# Fitting an antibody to the phosphocarrier protein HPr

The starting design is an antibody Fv that lies across helices and a neighbouring strand of its target, the bacterial phosphocarrier protein HPr.

Target: MIEREVEIINETGLHTRPGNQFVKLAKTFPCDIIVRRGETEFSAKSLLKLMKVGVSKGDHITIVCDGEKENEAIDALSNFLANLTE

Starting design: VH: QVQLVQSGAEVKKPGASVKVSCKASGYTFLYYFMHWVRQAPGQGLEWMGYIFPKIEVTKYAQNFQDRVTMTRDTSISTAYMELSRLRSDDTAVYYCARSDAYYRRGGLDYWGQGTTVTVSS VL: DIVMSQSPSSLSASVGDRVTITCKSSQSLLVSSRGKNRLAWYQQKPGKSPKLLIYWASNRASGVPDRFSGSGSGTDFTLTISSLQPEDFATYYCQQGLGPITFGQGTKLEIK

Computed backbone of the complex, before any changes:
Amino acid sequence: MIEREVEIINETGLHTRPGNQFVKLAKTFPCDIIVRRGETEFSAKSLLKLMKVGVSKGDHITIVCDGEKENEAIDALSNFLANLTE
Amino acid sequence: QVQLVQSGAEVKKPGASVKVSCKASGYTFLYYFMHWVRQAPGQGLEWMGYIFPKIEVTKYAQNFQDRVTMTRDTSISTAYMELSRLRSDDTAVYYCARSDAYYRRGGLDYWGQGTTVTVSS
Amino acid sequence: DIVMSQSPSSLSASVGDRVTITCKSSQSLLVSSRGKNRLAWYQQKPGKSPKLLIYWASNRASGVPDRFSGSGSGTDFTLTISSLQPEDFATYYCQQGLGPITFGQGTKLEIK
Repeated sequence: MIEREVEIINETGLHTRPGNQFVKLAKTFPCDIIVRRGETEFSAKSLLKLMKVGVSKGDHITIVCDGEKENEAIDALSNFLANLTE
Repeated sequence: QVQLVQSGAEVKKPGASVKVSCKASGYTFLYYFMHWVRQAPGQGLEWMGYIFPKIEVTKYAQNFQDRVTMTRDTSISTAYMELSRLRSDDTAVYYCARSDAYYRRGGLDYWGQGTTVTVSS
Repeated sequence: DIVMSQSPSSLSASVGDRVTITCKSSQSLLVSSRGKNRLAWYQQKPGKSPKLLIYWASNRASGVPDRFSGSGSGTDFTLTISSLQPEDFATYYCQQGLGPITFGQGTKLEIK
């Protein structure tokens, strides 16, 4: 199990197209992937949960990856979030 | 030991298309944005767009939205940029460049050698 | 798009001089509670690819000499070369990474 904190910096956060892309990326990995924001936790592979939580610009989230390819997953997801321009 | 090696120079006529390749080595190609930036003779740098190779997510600069396609072949760690309906003012050096990992946000830390595309009658 | 304006467009200086180049953005590039600005500086020599010098407005990239420094926050940024060397003859670009990437128009540095 590995975790990493990421600040959401893109204008739209994970509300629309970036949120769909984030979930699509998460689904490519076999490990469990959890997003934590404060006391709220949800699967990074659930678009419905992501949209209900509403991750916005300025939020600090923790990505938790646990299982096969967890190191690859956390690198890919954190690089994706840190370099978005939308 | 990160390297981005681009395809060779091209001469094209107006109305044609060009496809430039960028082969990556020394890092995990799938997990970093690859950007395309061009530079017309004597001019500054112009961002064209990016691709995230793992899921083939793209974003294009507004000026190129209708003419550029960015793709990749994950089996050979290669990114592609295709520009269609070429005009003489598309004459430029075209660069691929990688976004740094998580902690160097907004920086393009490794660049290809550039591909000269000349568009002339 | 975020517009990046550099000043001056060109300058001449002697070896050993202190040189400053400014970059102004059309909106604030400050994005982190830790005071991080999404601004980078590049050096490009004739016939070569650009080379990253500075990221996050003030952090030197690996292998960049100490004479290069970046400063500023929000909309106003400066690249300083504290003691100009012959190999510093180049064009310098700023770049914002907050939105779709845009570059300043460049500053050509000529050494007398």

Numbering is sequential along each chain. Heavy-chain Tyr31, Phe33 and Phe52 cover a patch that includes target Leu25, Phe29 and Phe80. Heavy-chain Tyr102 and Arg105 hydrogen-bond to the strand's backbone, while the first light-chain loop meets target Glu7 and Ile9. All structures and outcomes here are computed predictions about the interface, not measurements.

## Design 1

What does changing light-chain glycine 99 to serine do?

Predicted binding is essentially unchanged. Glycine only grazes target Thr85, whereas serine rests against it and hydrogen-bonds to its backbone. The added bond brings no clear benefit, so glycine stays.

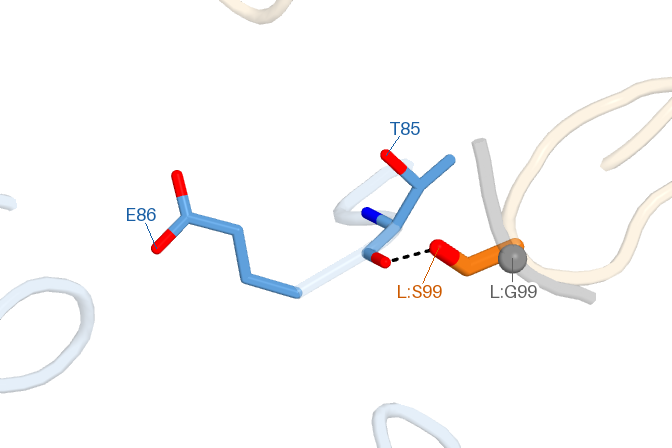
Light-chain glycine 99 (gray) to serine (orange), with target Thr85 and Glu86 (blue). These views use one predicted model apiece and draw its polar contacts as dashes; the text counts only contacts that most of the models share.

## Design 2

How do heavy-chain tyrosine 31 to valine and phenylalanine 52 to methionine fare?

The design ranks far worse. Valine keeps target Ala76 and Asn79 but loses Phe29 and Glu72; methionine keeps target Leu25 but loses Phe80. Heavy-chain Tyr50 also releases target Thr85. Lost aromatic packing is a plausible cause, though neither replacement is isolated.

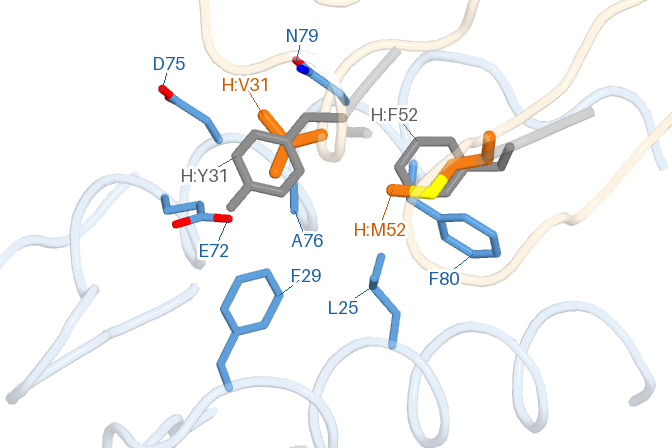
Heavy-chain tyrosine 31 to valine and phenylalanine 52 to methionine, near target Leu25, Phe29 and Phe80.

## Design 3

What if heavy-chain phenylalanine 52 and tyrosine 102 both change to arginine?

Predicted binding is greatly reduced, and no reliable pose emerges. The original rings meet target Leu25 and Phe80, and Arg4, Val6 and Ser78, respectively. Positive charge may suit neither a hydrophobic patch nor another arginine's vicinity.

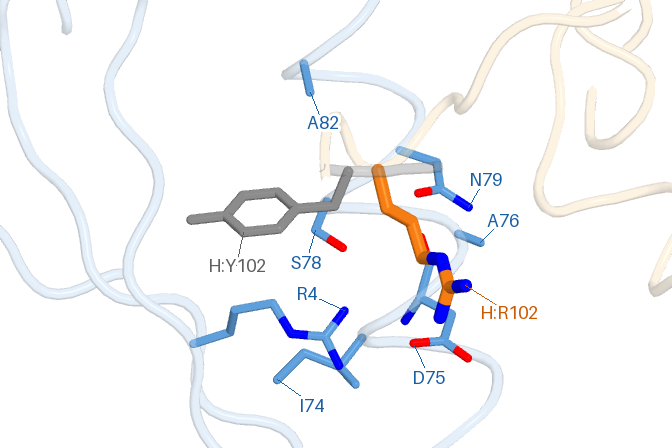
Heavy-chain tyrosine 102 to arginine, overlaid on the earlier pose near target Arg4 and Ser78.

## Design 4

What follows from heavy-chain phenylalanine 33 to glycine with valine 57 to isoleucine?

This pair ranks far worse, and its placement is uncertain. Glycine removes a ring from target Phe80 and Asn83, while isoleucine enlarges a side chain beside target Gln21. Either could contribute.

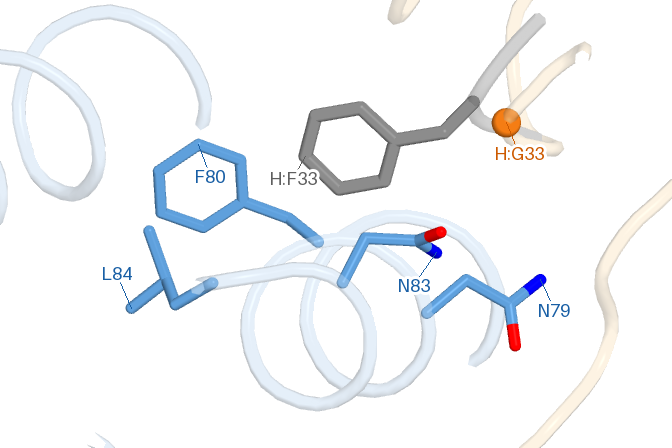
Heavy-chain phenylalanine 33 to glycine, near target Phe80 and Asn83.

## Design 5

How about heavy-chain tyrosine 31 to methionine with phenylalanine 52 to aspartate?

Predicted binding is sharply reduced, leaving no trustworthy pose. The rings against target Phe29, Leu25 and Phe80 are gone, and burying a carboxylate there is probably costly.

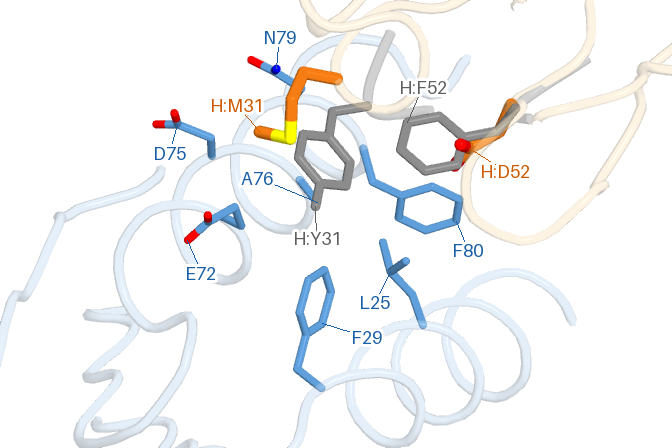
Heavy-chain tyrosine 31 to methionine and phenylalanine 52 to aspartate, overlaid on the earlier pose near target Phe29 and Phe80.

## Design 6

What happens when heavy-chain phenylalanine 52 and alanine 101 both change to valine?

The result ranks far worse and cannot be placed reliably. Valine may be too short to span target Leu25 and Phe80, or too bulky where alanine skims target Asn79 and Asn83.

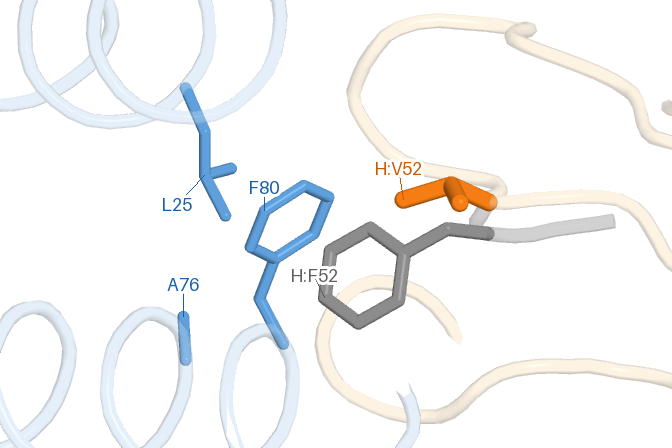
Heavy-chain phenylalanine 52 to valine, near target Leu25 and Phe80.

## Design 7

Where do heavy-chain phenylalanine 52 to lysine and arginine 105 to lysine lead?

They lead to greatly reduced predicted binding and an unsettled pose. One brings charge to a hydrophobic site. The other alters the residue that touches target Ile9 and Ala82 and bonds to Glu7's backbone.

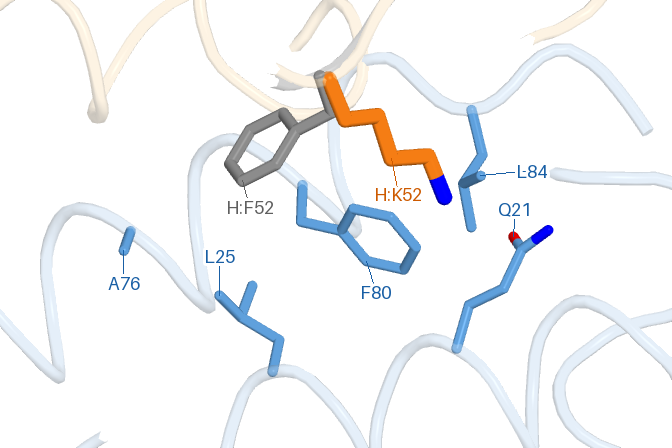
Heavy-chain phenylalanine 52 to lysine, overlaid on the earlier pose near target Leu25 and Phe80.

## Design 8

What does heavy-chain phenylalanine 33 to aspartate do alone?

It ranks far worse, with no dependable pose. Like glycine earlier, aspartate lacks a broad nonpolar face, suggesting that covering target Phe80 matters.

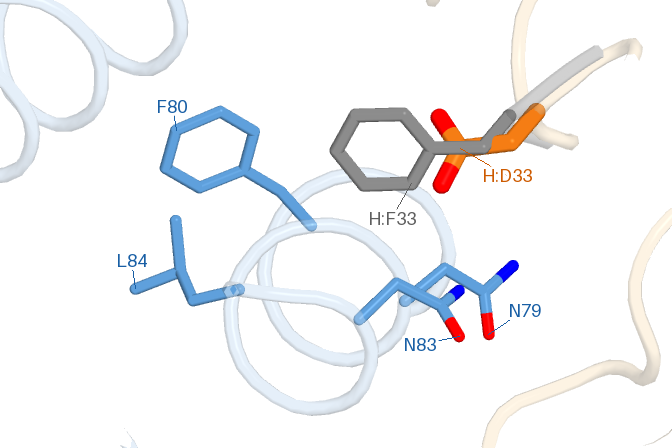
Heavy-chain phenylalanine 33 to aspartate, near target Phe80 and Asn83.

## Design 9

How does heavy-chain phenylalanine 52 to leucine compare?

Predicted binding is greatly reduced, and the pose is uncertain. Hydrophobicity alone is apparently insufficient: target Leu25 and Phe80 seem to need the ring's size and flatness, consistent with every earlier replacement here.

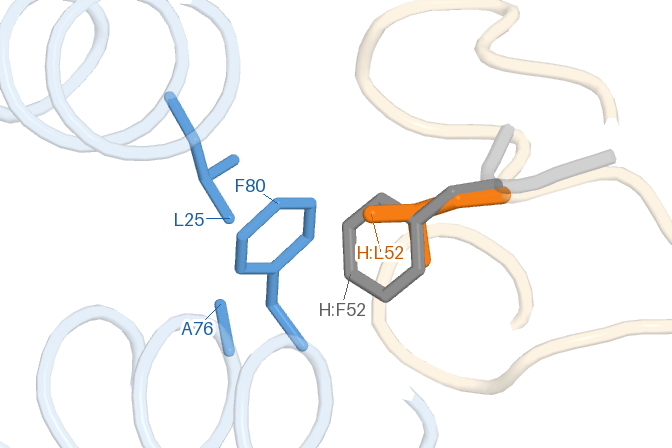
Heavy-chain phenylalanine 52 to leucine, near target Leu25 and Phe80.

## Design 10

What comes of light-chain valine 31 to methionine with alanine 61 to glutamate?

Predicted binding is improved, making this the best design so far. Valine touched target Ile9; methionine lies against target Glu7, to which light-chain Ser32 gains a backbone hydrogen bond. Heavy-chain contacts with target Arg17 and Glu86 disappear. The new glutamate has no consistent partner, but its contribution cannot be excluded.

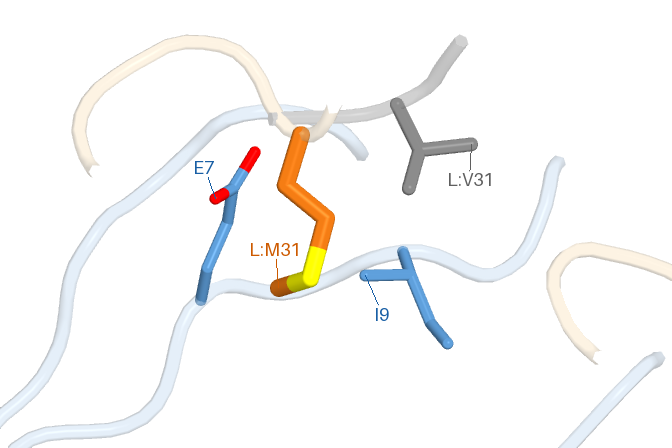
Light-chain valine 31 to methionine, near target Glu7 and Ile9.

## Design 11

On this new background, what does heavy-chain tyrosine 31 to histidine do?

The design ranks far worse and lacks a reliable pose. The smaller, more polar ring probably cannot reproduce tyrosine's packing against target Phe29, Glu72 and Ala76.

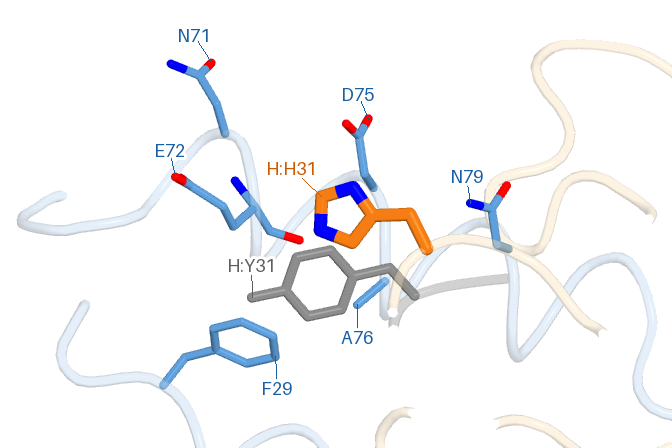
Heavy-chain tyrosine 31 to histidine, overlaid on the earlier pose near target Phe29, Glu72 and Ala76.

## Design 12

What about light-chain arginine 38 to glutamine?

Predicted binding is reduced. Arginine touches target Ile9 and bonds to Ala82's backbone; glutamine does neither. Light-chain Met31 and Ser32 also lose target Glu7, suggesting that this position influences how the loop sits.

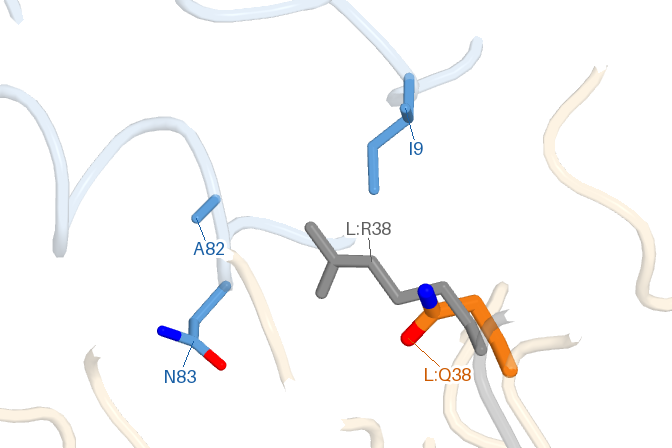
Light-chain arginine 38 to glutamine, near target Ile9 and Ala82.

## Design 13

How do heavy-chain lysine 54 to glutamate and light-chain serine 33 to alanine fare?

Together they rank far worse, with no convincing pose. The first reverses a charge beside target Leu25 and Thr28; the second removes a hydroxyl at a hydrogen-bonding contact with target His60. Their effects cannot be separated.

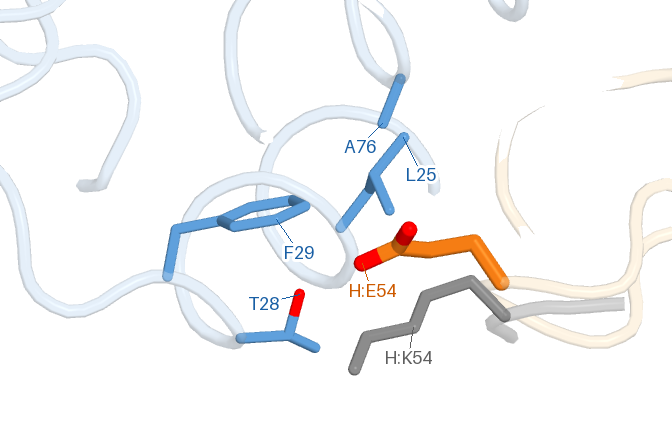
Heavy-chain lysine 54 to glutamate, overlaid on the earlier pose near target Leu25 and Thr28.

## Design 14

What is the effect of heavy-chain aspartate 100 to alanine?

The design ranks better, and alanine is carried forward. Aspartate only brushes target Asn83, and alanine brushes Asn79 too, so contacts explain little. Removing a poorly paired charge may lower the cost of shedding water.

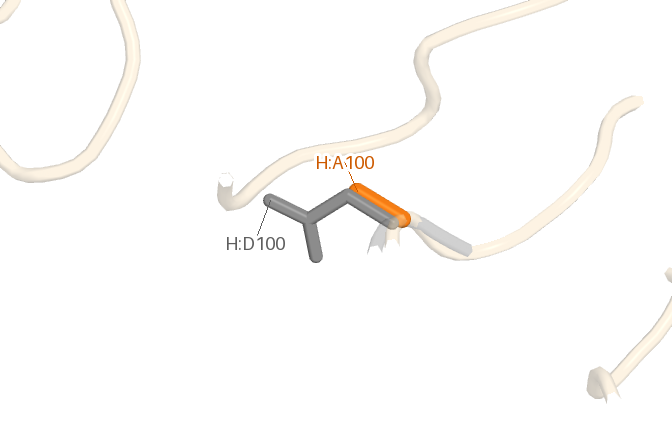
Heavy-chain aspartate 100 to alanine, with no target residue close enough to draw.

## Design 15

What results from heavy-chain alanine 101 to glycine with light-chain arginine 38 to methionine?

Predicted binding is improved, and both are kept. Glycine, like alanine, hardly meets the target. Methionine gives up the bond to target Ala82 and merely grazes Ile9.

The gains lie nearby: heavy-chain Tyr102 packs against target Glu5, heavy-chain Tyr103 bonds to target Arg4, and heavy-chain Arg105 bonds to target Glu7's backbone. The pair may let this loop settle against the strand.

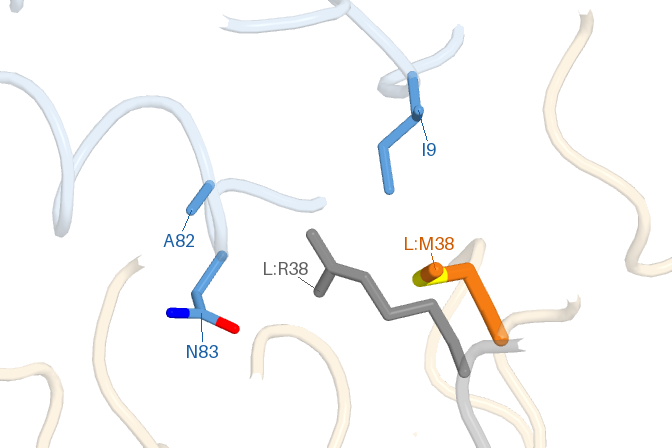
Light-chain arginine 38 to methionine, near target Ile9 and Ala82.

## Design 16

How about light-chain serine 33 to asparagine with arginine 34 to histidine?

The ranking is about the same, so neither is kept. Serine hydrogen-bonds to target Glu7; asparagine makes a backbone bond there and engages target His60, perhaps an even trade. Light-chain position 34 has no lasting contact either way.

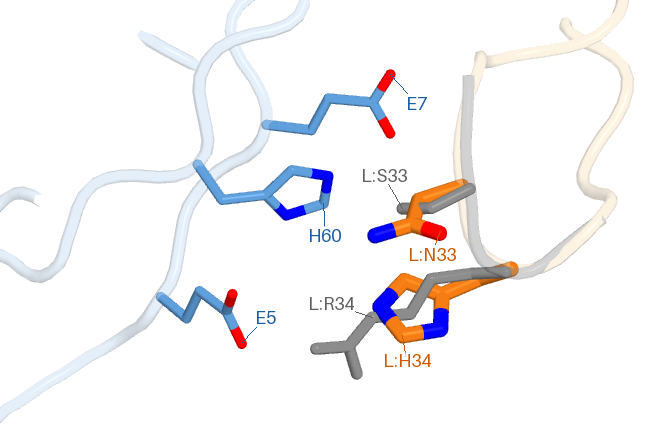
Light-chain serine 33 to asparagine and arginine 34 to histidine, near target Glu7 and His60.

## Design 17

What do light-chain methionine 31 to alanine and serine 32 to tyrosine do?

They reduce predicted binding. Alanine keeps target Ile9 but loses Glu7. Tyrosine touches both, yet forfeits serine's hydrogen bonds to Glu7, and heavy-chain Arg105 loses its bond there too. Added bulk apparently does not compensate.

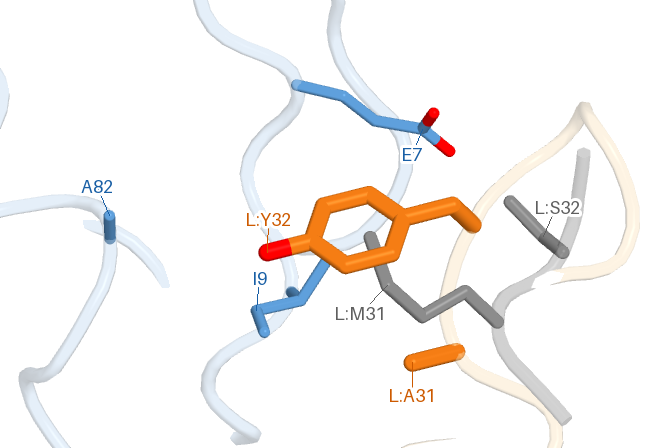
Light-chain methionine 31 to alanine and serine 32 to tyrosine, with the old binder overlaid on the new pose near target Glu7 and Ile9.

## Design 18

What follows from heavy-chain serine 99 to glutamine with tyrosine 102 to histidine?

This ranks far worse than the best design so far. Glutamine adds a hydrogen bond to target Asn83, while histidine keeps most of tyrosine's contacts, trading packing against target Glu5 for Ala82. These contacts do not explain so large a drop.

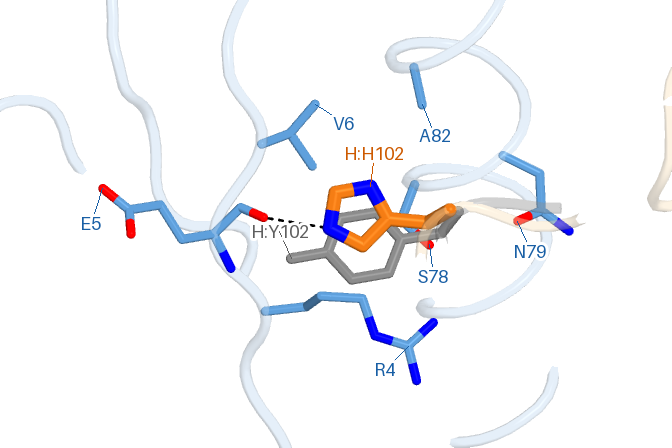
Heavy-chain tyrosine 102 to histidine, near target Arg4, Glu5 and Val6.

## What HPr wants from a binder

Design 15 is the overall best and ranks far better than the start. It carries the new heavy-chain Ala100 and Gly101 and light-chain Met31, Met38 and Glu61.

Final design: VH: QVQLVQSGAEVKKPGASVKVSCKASGYTFLYYFMHWVRQAPGQGLEWMGYIFPKIEVTKYAQNFQDRVTMTRDTSISTAYMELSRLRSDDTAVYYCARSAGYYRRGGLDYWGQGTTVTVSS VL: DIVMSQSPSSLSASVGDRVTITCKSSQSLLMSSRGKNMLAWYQQKPGKSPKLLIYWASNRESGVPDRFSGSGSGTDFTLTISSLQPEDFATYYCQQGLGPITFGQGTKLEIK

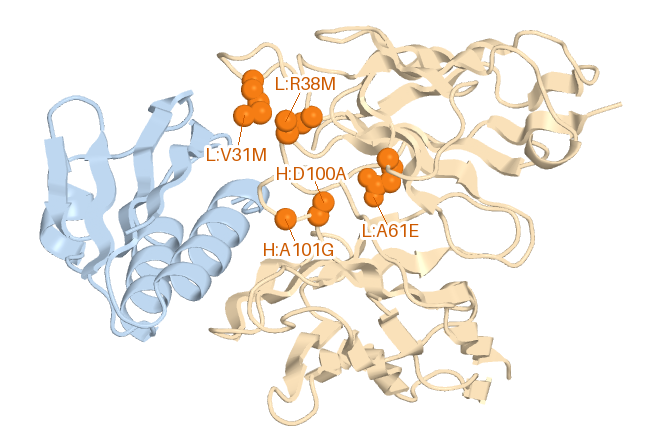
The final complex, with the target pale blue, the binder pale orange and replaced side chains as orange spheres.

The predictions favor large aromatics over the target's helical patch: heavy-chain Tyr31, Phe33 and Phe52, each supported by a single replacement. Along the strand, they favor keeping heavy-chain Tyr102 and Arg105, with a long nonpolar light-chain Met31 and a small, hydrogen-bonding Ser32 at target Glu7, although that evidence comes from paired replacements. Small, uncharged residues appear to suit heavy-chain positions 100 and 101, with glycine at 101 tested only alongside light-chain Met38.

The predictions argue against shrinking or charging the aromatic positions, against glutamine at light-chain position 38, and against assuming that an extra hydrogen bond makes a better design.